# Shaping a minibinder for a CRP-like protein

The target is a CRP-like cAMP-binding protein from Dinghuibacter silviterrae, possibly a single domain of it. The site spans several helices and adjoining strands, mixing hydrophobic and charged side chains.

Target sequence: MSPGLKLLLTEKVVRIELEKGELLLTAGMPCHHVYYIVDGFLRCYFIKNGNEVTAWMKMENDIATAVLSYYGKLPNEYYIQALRGSVLYAISESDLEHACELYPEFYKIRVKLMEFYYCEAYQRIHGLLSMNAADRHSHFKEHWPSLYKIIPQRYIASMLGLARETITRRRKQLR

Starting binder, 79 residues: RRLLFASAESFRLTNRFFFALLFEEDDDGDEDEKEEAFSLTLDFLDDDDFEAFLAFARAYLDASPSERRDVVRRFRRRR

This is the structural model for those sequences.
Amino acid sequence: MSPGLKLLLTEKVVRIELEKGELLLTAGMPCHHVYYIVDGFLRCYFIKNGNEVTAWMKMENDIATAVLSYYGKLPNEYYIQALRGSVLYAISESDLEHACELYPEFYKIRVKLMEFYYCEAYQRIHGLLSMNAADRHSHFKEHWPSLYKIIPQRYIASMLGLARETITRRRKQLR
Amino acid sequence: RRLLFASAESFRLTNRFFFALLFEEDDDGDEDEKEEAFSLTLDFLDDDDFEAFLAFARAYLDASPSERRDVVRRFRRRR
Repeated sequence: MSPGLKLLLTEKVVRIELEKGELLLTAGMPCHHVYYIVDGFLRCYFIKNGNEVTAWMKMENDIATAVLSYYGKLPNEYYIQALRGSVLYAISESDLEHACELYPEFYKIRVKLMEFYYCEAYQRIHGLLSMNAADRHSHFKEHWPSLYKIIPQRYIASMLGLARETITRRRKQLR
Repeated sequence: RRLLFASAESFRLTNRFFFALLFEEDDDGDEDEKEEAFSLTLDFLDDDDFEAFLAFARAYLDASPSERRDVVRRFRRRR
């Protein structure tokens, strides 16, 4: 890696510490940053009919952003919340683009990362269209085992479109 | 195949590897080794050989700082 790229990114990255329950992003705030989770646990959610609906959950070494606001430039309807004390490294969209303009090899890495997230999002859509509750639960456990072990059951239910009690019964049945 | 078979754990391993290259300073301060590691990574990506990259990244992160140059050379030689 070019020493100039390392120096540039080190200079532009901002370290952020969040306490449990602290909001990194609230509805109405446009998202201009991408976050790397050095340590911690984040969830993203929106409000529908007075209820929180979990869009995603991410842990240590994940990359997070409010995709529709950051990439799509749509009005932000999402909240990003730390579920425990967390340490993040943040880089702005403009600084990330500047780094890629100076060091074009970095675009190759970004494309590969975006392809992964695109496939992950498509798999979730496929599950919502083609699987029942039990199959979605089993599929999530199989493909995201580390998250499955640490996510509170209520957030798993919200993310998979299930009632909390349904997931508890399914876990017992799948044992 | 490569992207369809990538797991969230594989993706986090990849991110952890780049974090080590970008932000971690070893006592040796061996920037030549990190440059070779990055160059090798780009070669794996050019060849669409994500499985080989993941094996390299795991070996690199598991190695002590003094062993990492040898890890990089071993994986480059096998290409």

All structures here are computed models, and every binding outcome is a prediction drawn from them. Each candidate puts several substitutions into the best design so far and is compared with it.

## The first helix and the target's aromatic patch

Are proline in place of Ala8, tyrosine in place of Phe11 and tyrosine in place of Phe50 harmful or helpful? Helpful, the prediction says. Pro8 settles against the target's His143 and Trp144. Tyr11 keeps phenylalanine's packing and adds hydrogen bonds to target Tyr117 and the Ile63 backbone, while Tyr50 reaches target Lys112. Any of these could contribute, and all carry forward in the new best design so far.

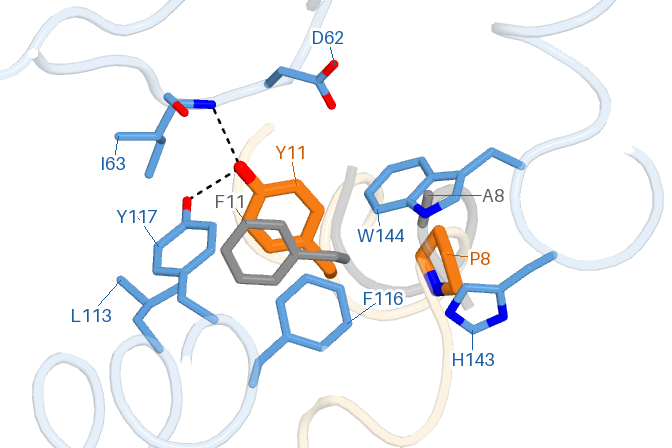
Tyr11 and Pro8 near target Ile63, Tyr117, His143 and Trp144, with old side chains gray, new ones orange and target residues blue. The close-ups each come from a single predicted structure, whose polar contacts are dashed; a bond that most other predictions lack is treated as absent in the text.

## The two helices and their hydrophobic contacts

Do arginine in place of Phe23, glutamate in place of Leu42, phenylalanine in place of Leu45 and lysine in place of Asp46 hurt or help? They hurt predicted binding badly. Arg23 abandons the target's Leu9, Val13 and Tyr89, and Glu42 trades packing for a like charge beside target Glu105. Phe45's added packing on target Lys108 apparently cannot compensate.

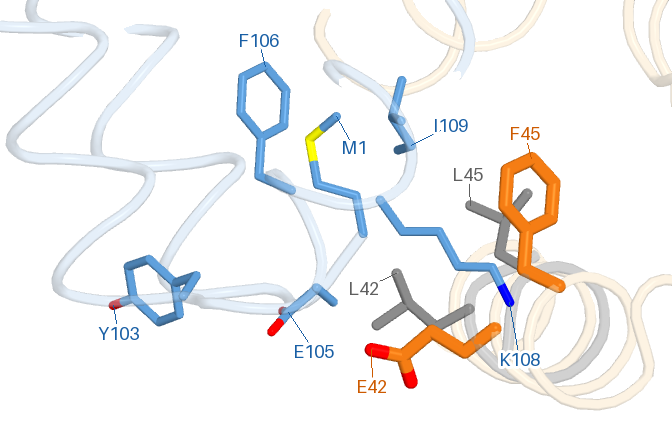
Phe45 and Glu42 near target Glu105, Lys108 and Ile109.

Could leucine in place of both Phe18 and Phe19, aspartate in place of Glu35 and tyrosine in place of Phe38 weaken the interaction? Yes, it likely weakens greatly. The binder shifts: Leu19 leaves the target's Val38 and Tyr89, positions 18 and 38 lose target Phe106, and the shorter Asp35 drops the hydrogen bond to target Met1. The original rings probably fill this surface better.

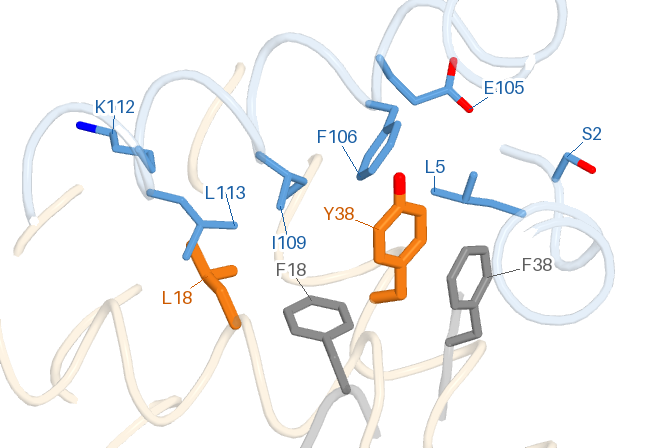
Tyr38 and Leu18 near target Leu5, Phe106 and Ile109.

Do proline in place of Phe5, histidine in place of Arg16 and glutamate in place of Phe38 hurt binding? Yes, severely, in the model. Pro5 loses the target's Lys112, Leu113 and Phe116, while His16 still meets target Asn61. Glu38 hydrogen-bonds to target Met1 and Tyr103, but a carboxylate seems a poor substitute for a ring among hydrophobic neighbors.

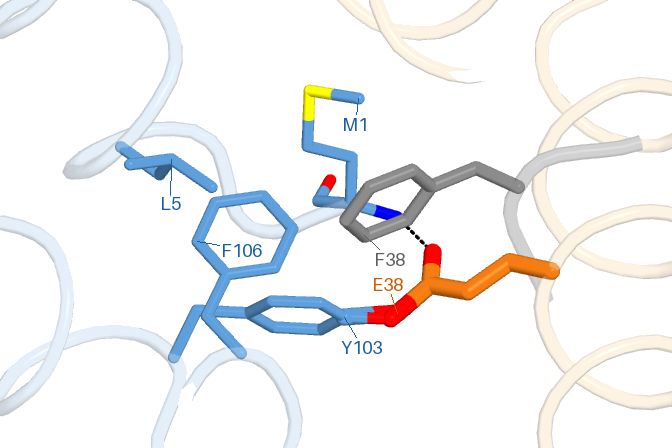
Glu38 near target Met1, Leu5, Tyr103 and Phe106.

Are tyrosine in place of Phe5, isoleucine in place of Leu22, leucine in place of Phe23 and asparagine in place of Asp48 harmful or helpful? Harmful, by prediction. Ile22 gains the target's Met1, but Tyr5 loses steady contact and Leu23 no longer reaches target Leu9. Neutral Asn48 exchanges a salt bridge with target Lys108 for a hydrogen bond to Lys112.

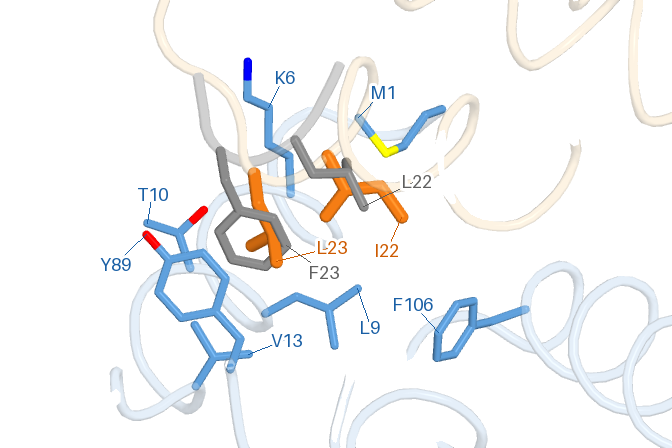
Leu23 and Ile22 near target Met1, Leu9, Val13 and Tyr89.

## Around the target's Asp62 and amino terminus

Do valine in place of Tyr11, tyrosine in place of Arg12 and tryptophan in place of Tyr50 hurt or help? Neither, the model suggests, and they are not kept. Val11 loses tyrosine's hydrogen bonds yet still packs on the target's Phe116 and Tyr117. Tyr12 replaces the salt bridge to target Asp62 with packing, and Trp50 makes no steady contact. A new hydrogen bond from binder Asn15 to target Tyr117 may offset the losses.

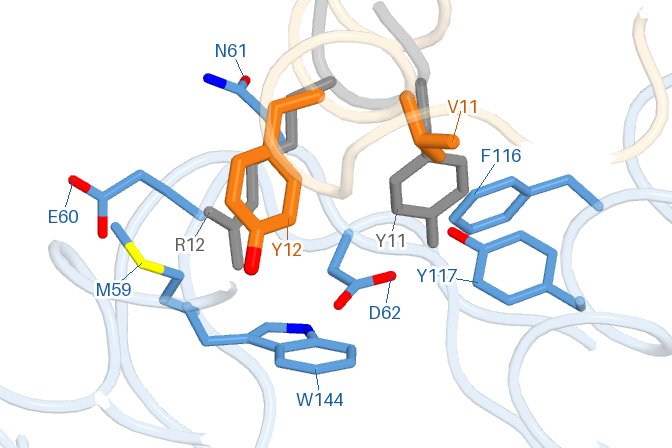
Tyr12 and Val11 near target Asp62, Phe116 and Tyr117.

Could glutamate in place of Arg12, methionine in place of Leu42, isoleucine in place of Leu45 and tryptophan in place of Tyr50 weaken the interaction? Yes, weaker binding is expected. Glu12 sets a negative charge beside the target's Asp62, plausibly turning attraction into repulsion. The binder shifts and Ile45 only grazes the target, although Met42 and Trp50 find packing partners.

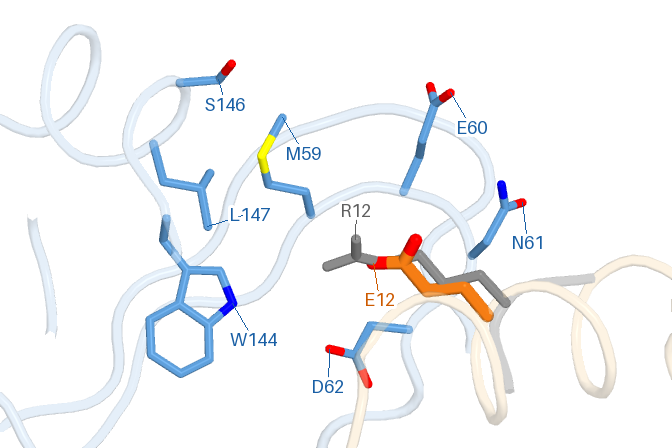
Glu12 near target Met59, Asn61 and Asp62.

Do lysine in place of Arg16, asparagine in place of Glu35 and alanine in place of Phe38 hurt binding? Yes, predicted binding falls. Lys16 keeps the target's Asn61, but Asn35 loses the hydrogen bond to target Met1. Alanine's methyl group cannot reach target Met1, Leu5, Tyr103 or Phe106, probably leaving that patch uncovered.

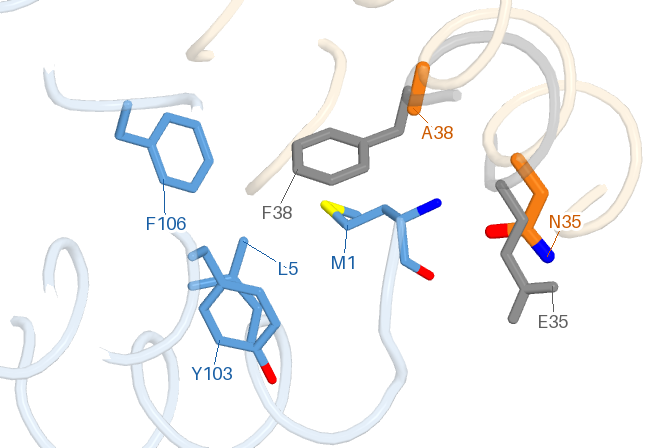
Ala38 and Asn35 near target Met1, Leu5, Tyr103 and Phe106.

Are tyrosine in place of Arg12, lysine in place of Phe38 and tyrosine in place of Leu45 harmful or helpful? Very harmful, as modelled. Lys38 makes no steady contact, and Tyr45 leaves the target's Ile109 to pack on Lys108. Tyr12 gives up the salt bridge, but it also did so in a candidate that held level, so suspicion falls on the other substitutions.

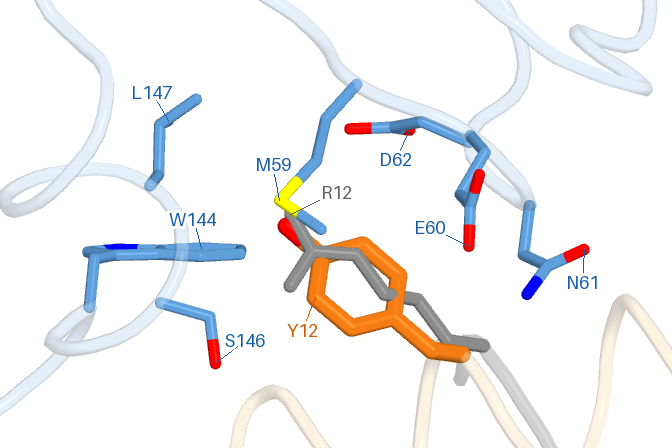
Tyr12 near target Met59, Asn61, Asp62 and Trp144.

Do isoleucine in place of Phe18, leucine in place of Phe38, alanine in place of Leu42 and valine in place of Asp46 hurt or help? They are predicted to hurt. Ile18 keeps its partners, and Val46 removes a like charge near the target's Glu105. However, Leu38 merely brushes target Phe106 and Ala42 loses Tyr103, suggesting that size matters here as well as hydrophobicity.

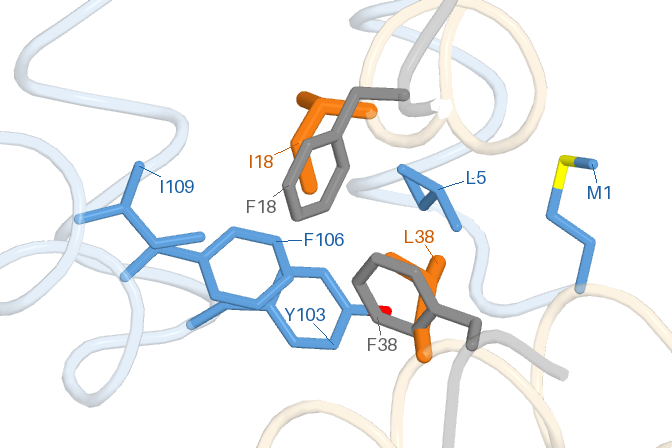
Leu38 and Ile18 near target Tyr103, Phe106 and Ile109.

## The first helix and its leading loop

Could histidine in place of Asn15, leucine in place of Phe18 and glutamate in place of Asp46 weaken the interaction? Yes, it likely does. His15 adds a hydrogen bond to the target's Tyr117, and Glu46 forms a salt bridge with Lys108. Yet Leu18 hardly meets the target, and the shifted binder's leading loop leaves target Lys112 and Leu113. Lost packing may outweigh the polar gains.

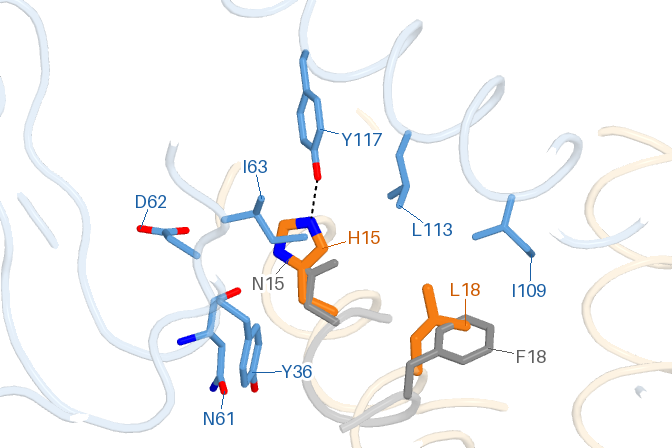
His15 and Leu18 near target Asn61, Ile109 and Tyr117.

Do lysine in place of Phe5, leucine in place of Tyr11, phenylalanine in place of Arg16 and tryptophan in place of Leu54 hurt binding? Yes, according to the model. Lys5 loses its hold, and Leu11 retains only the target's Phe116 and Tyr117. The large rings add little: Phe16 still meets target Asn61, and Trp54 only skims Phe116.

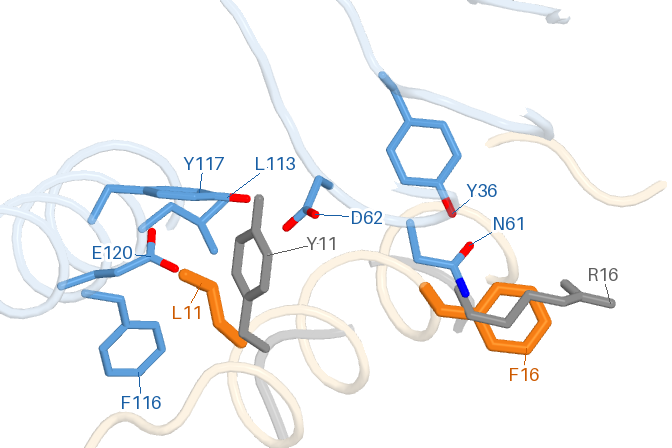
Leu11 and Phe16 near target Asn61, Phe116 and Tyr117.

Are phenylalanine in place of Leu4, phenylalanine in place of Tyr11 and arginine in place of Glu35 harmful or helpful? Harmful, the prediction indicates. Phe4 and Arg35 keep their target partners, Lys112 and Met1. Without a hydroxyl, Phe11 loses the hydrogen bonds to target Ile63 and Tyr117, and binder Arg12 loses its salt bridge. With no new partner for position 11, these losses may explain the decline.

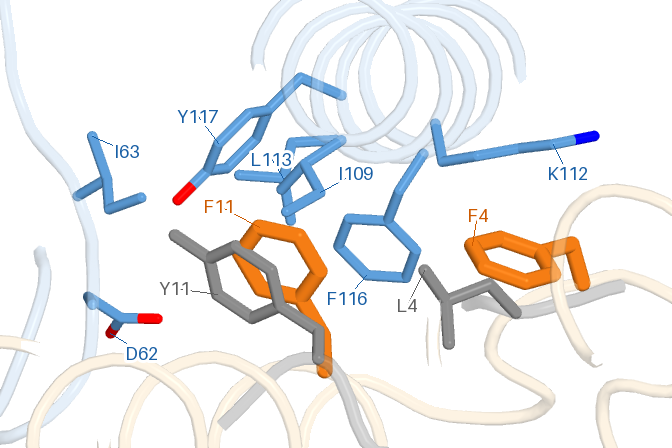
Phe11 and Phe4 near target Ile63, Lys112 and Tyr117.

Do valine in place of Pro8, leucine in place of Tyr11, lysine in place of Arg12 and glutamate in place of Leu22 hurt or help? They hurt greatly in the prediction. The binder shifts, Val8 leaves the target's His143 and Trp144, and Leu11 loses the hydrogen bonds. Lys12 keeps only target Asn61, while Glu22 brings a charge against hydrophobic Met1 and Leu9, probably a costly mismatch.

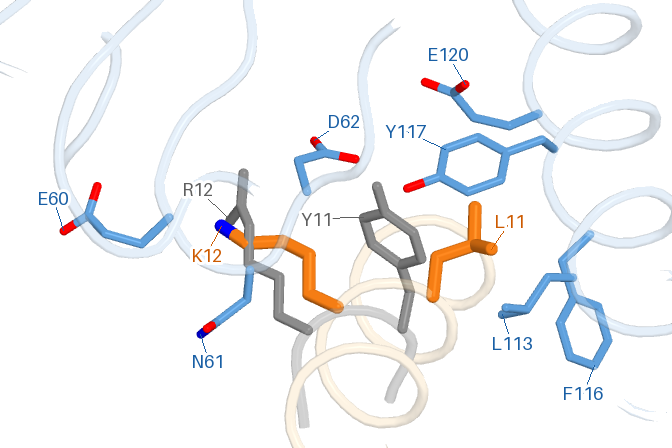
Leu11 and Lys12 near target Asn61, Asp62, Phe116 and Tyr117.

Could leucine in place of Arg12, asparagine in place of Arg16 and tyrosine in place of Asp48 weaken the interaction? Yes, a large loss is predicted. The substitutions remove the charges that paired with the target's Asp62 and Lys108, and shorten the side chain facing its Asn61. The model cannot place this binder reliably, so no new contacts explain the result.

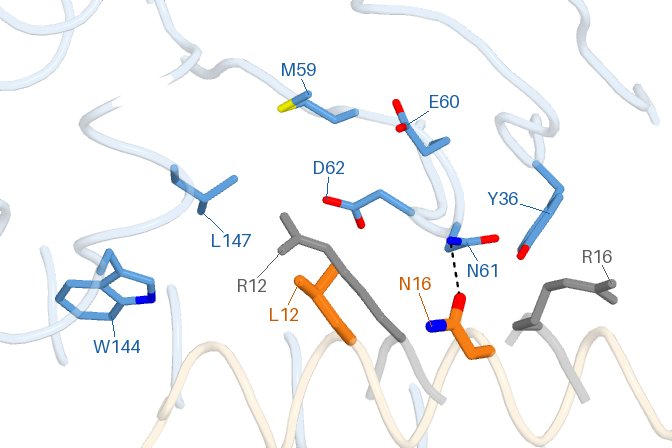
Leu12 and Asn16 near target Met59, Asn61 and Asp62.

Do aspartate in place of Tyr11, histidine in place of Arg16, methionine in place of Phe38 and glycine in place of Asp46 hurt binding? Yes, modelled binding weakens. Asp11 puts a like charge near the target's Glu120, and Met38 trades target Leu5, Tyr103 and Phe106 for Ile109. His16 keeps its contact, while Gly46 has none and may loosen its helix.

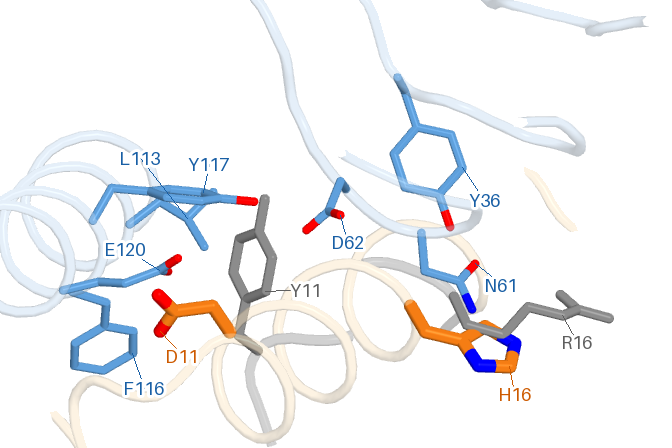
Asp11 and His16 near target Asn61, Tyr117 and Glu120.

Are tyrosine in place of Phe5, isoleucine in place of both Tyr11 and Thr14, and aspartate in place of Ser39 harmful or helpful? Helpful, the model says, and all carry forward as the best design so far. In a shifted pose, Tyr5, Ile11 and Ile14 gather on the target's Phe116, while Asp39 hydrogen-bonds to the backbone of target Met1. Positions 14 and 39 previously had no steady contact. These gains plausibly outweigh the loss of Tyr11's hydrogen bonds and Arg12's salt bridge, though no substitution can be credited alone.

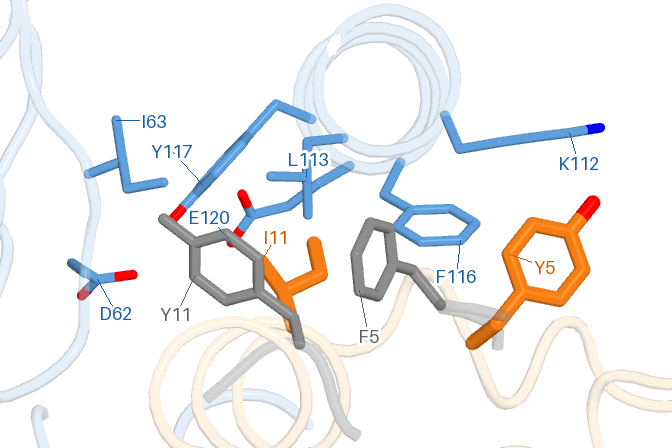
Ile11 and Tyr5 near target Phe116, Tyr117 and Glu120.

Do alanine in place of Ile11, aspartate in place of Asn15, asparagine in place of Arg16 and valine in place of Tyr50 hurt or help? They are expected to hurt badly. No dependable complex emerges, so explanations are tentative. Ala11 and Val50 offer less surface to the target's Phe116, and Asp15 lacks the amide donor suited to the backbone of target Asn61.

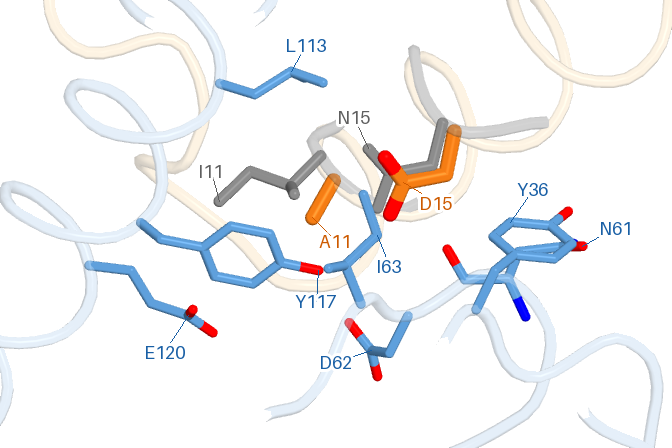
Asp15 and Ala11, laid onto the earlier design's pose, near target Asn61, Ile63 and Tyr117.

## The whole interface

The best design overall carries Tyr5, Pro8, Ile11, Ile14, Asp39 and Tyr50. Its interface is confidently modelled, and it is predicted to bind far better than the starting binder.

Final sequence: RRLLYASPESIRLINRFFFALLFEEDDDGDEDEKEEAFDLTLDFLDDDDYEAFLAFARAYLDASPSERRDVVRRFRRRR

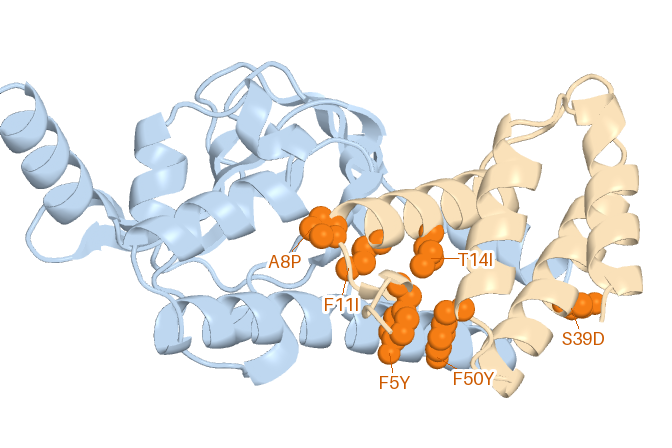
The final complex, with the target pale blue, the binder pale orange and side chains that differ from the start as orange spheres.

The predictions favor broad hydrophobic coverage. Around the target's Phe116, they favor aromatic residues at binder positions 5 and 50 and isoleucine at 11 and 14, with Pro8 against target His143 and Trp144. Binder Phe18, Phe19, Leu22, Phe23, Phe38, Leu42 and Leu45 cover the rest. Every candidate replacing Phe38 fares worse, although each also carries other substitutions.

Among polar contacts, the models favor binder Asn15 hydrogen-bonding to target Asn61 and Tyr117, Arg16 beside target Asn61, and Asp39 at the target's amino terminus. Acidic binder residues at 31, 46 and 48 pair with target Lys6, Lys108 and Lys112. Position 12 appears to suit a large side chain, arginine or tyrosine, even without a salt bridge.

The predictions argue against shrinking the binder's phenylalanines, putting charges into hydrophobic contacts, and placing acids at binder positions 11, 12 or 42, next to the target's Glu120, Asp62 and Glu105.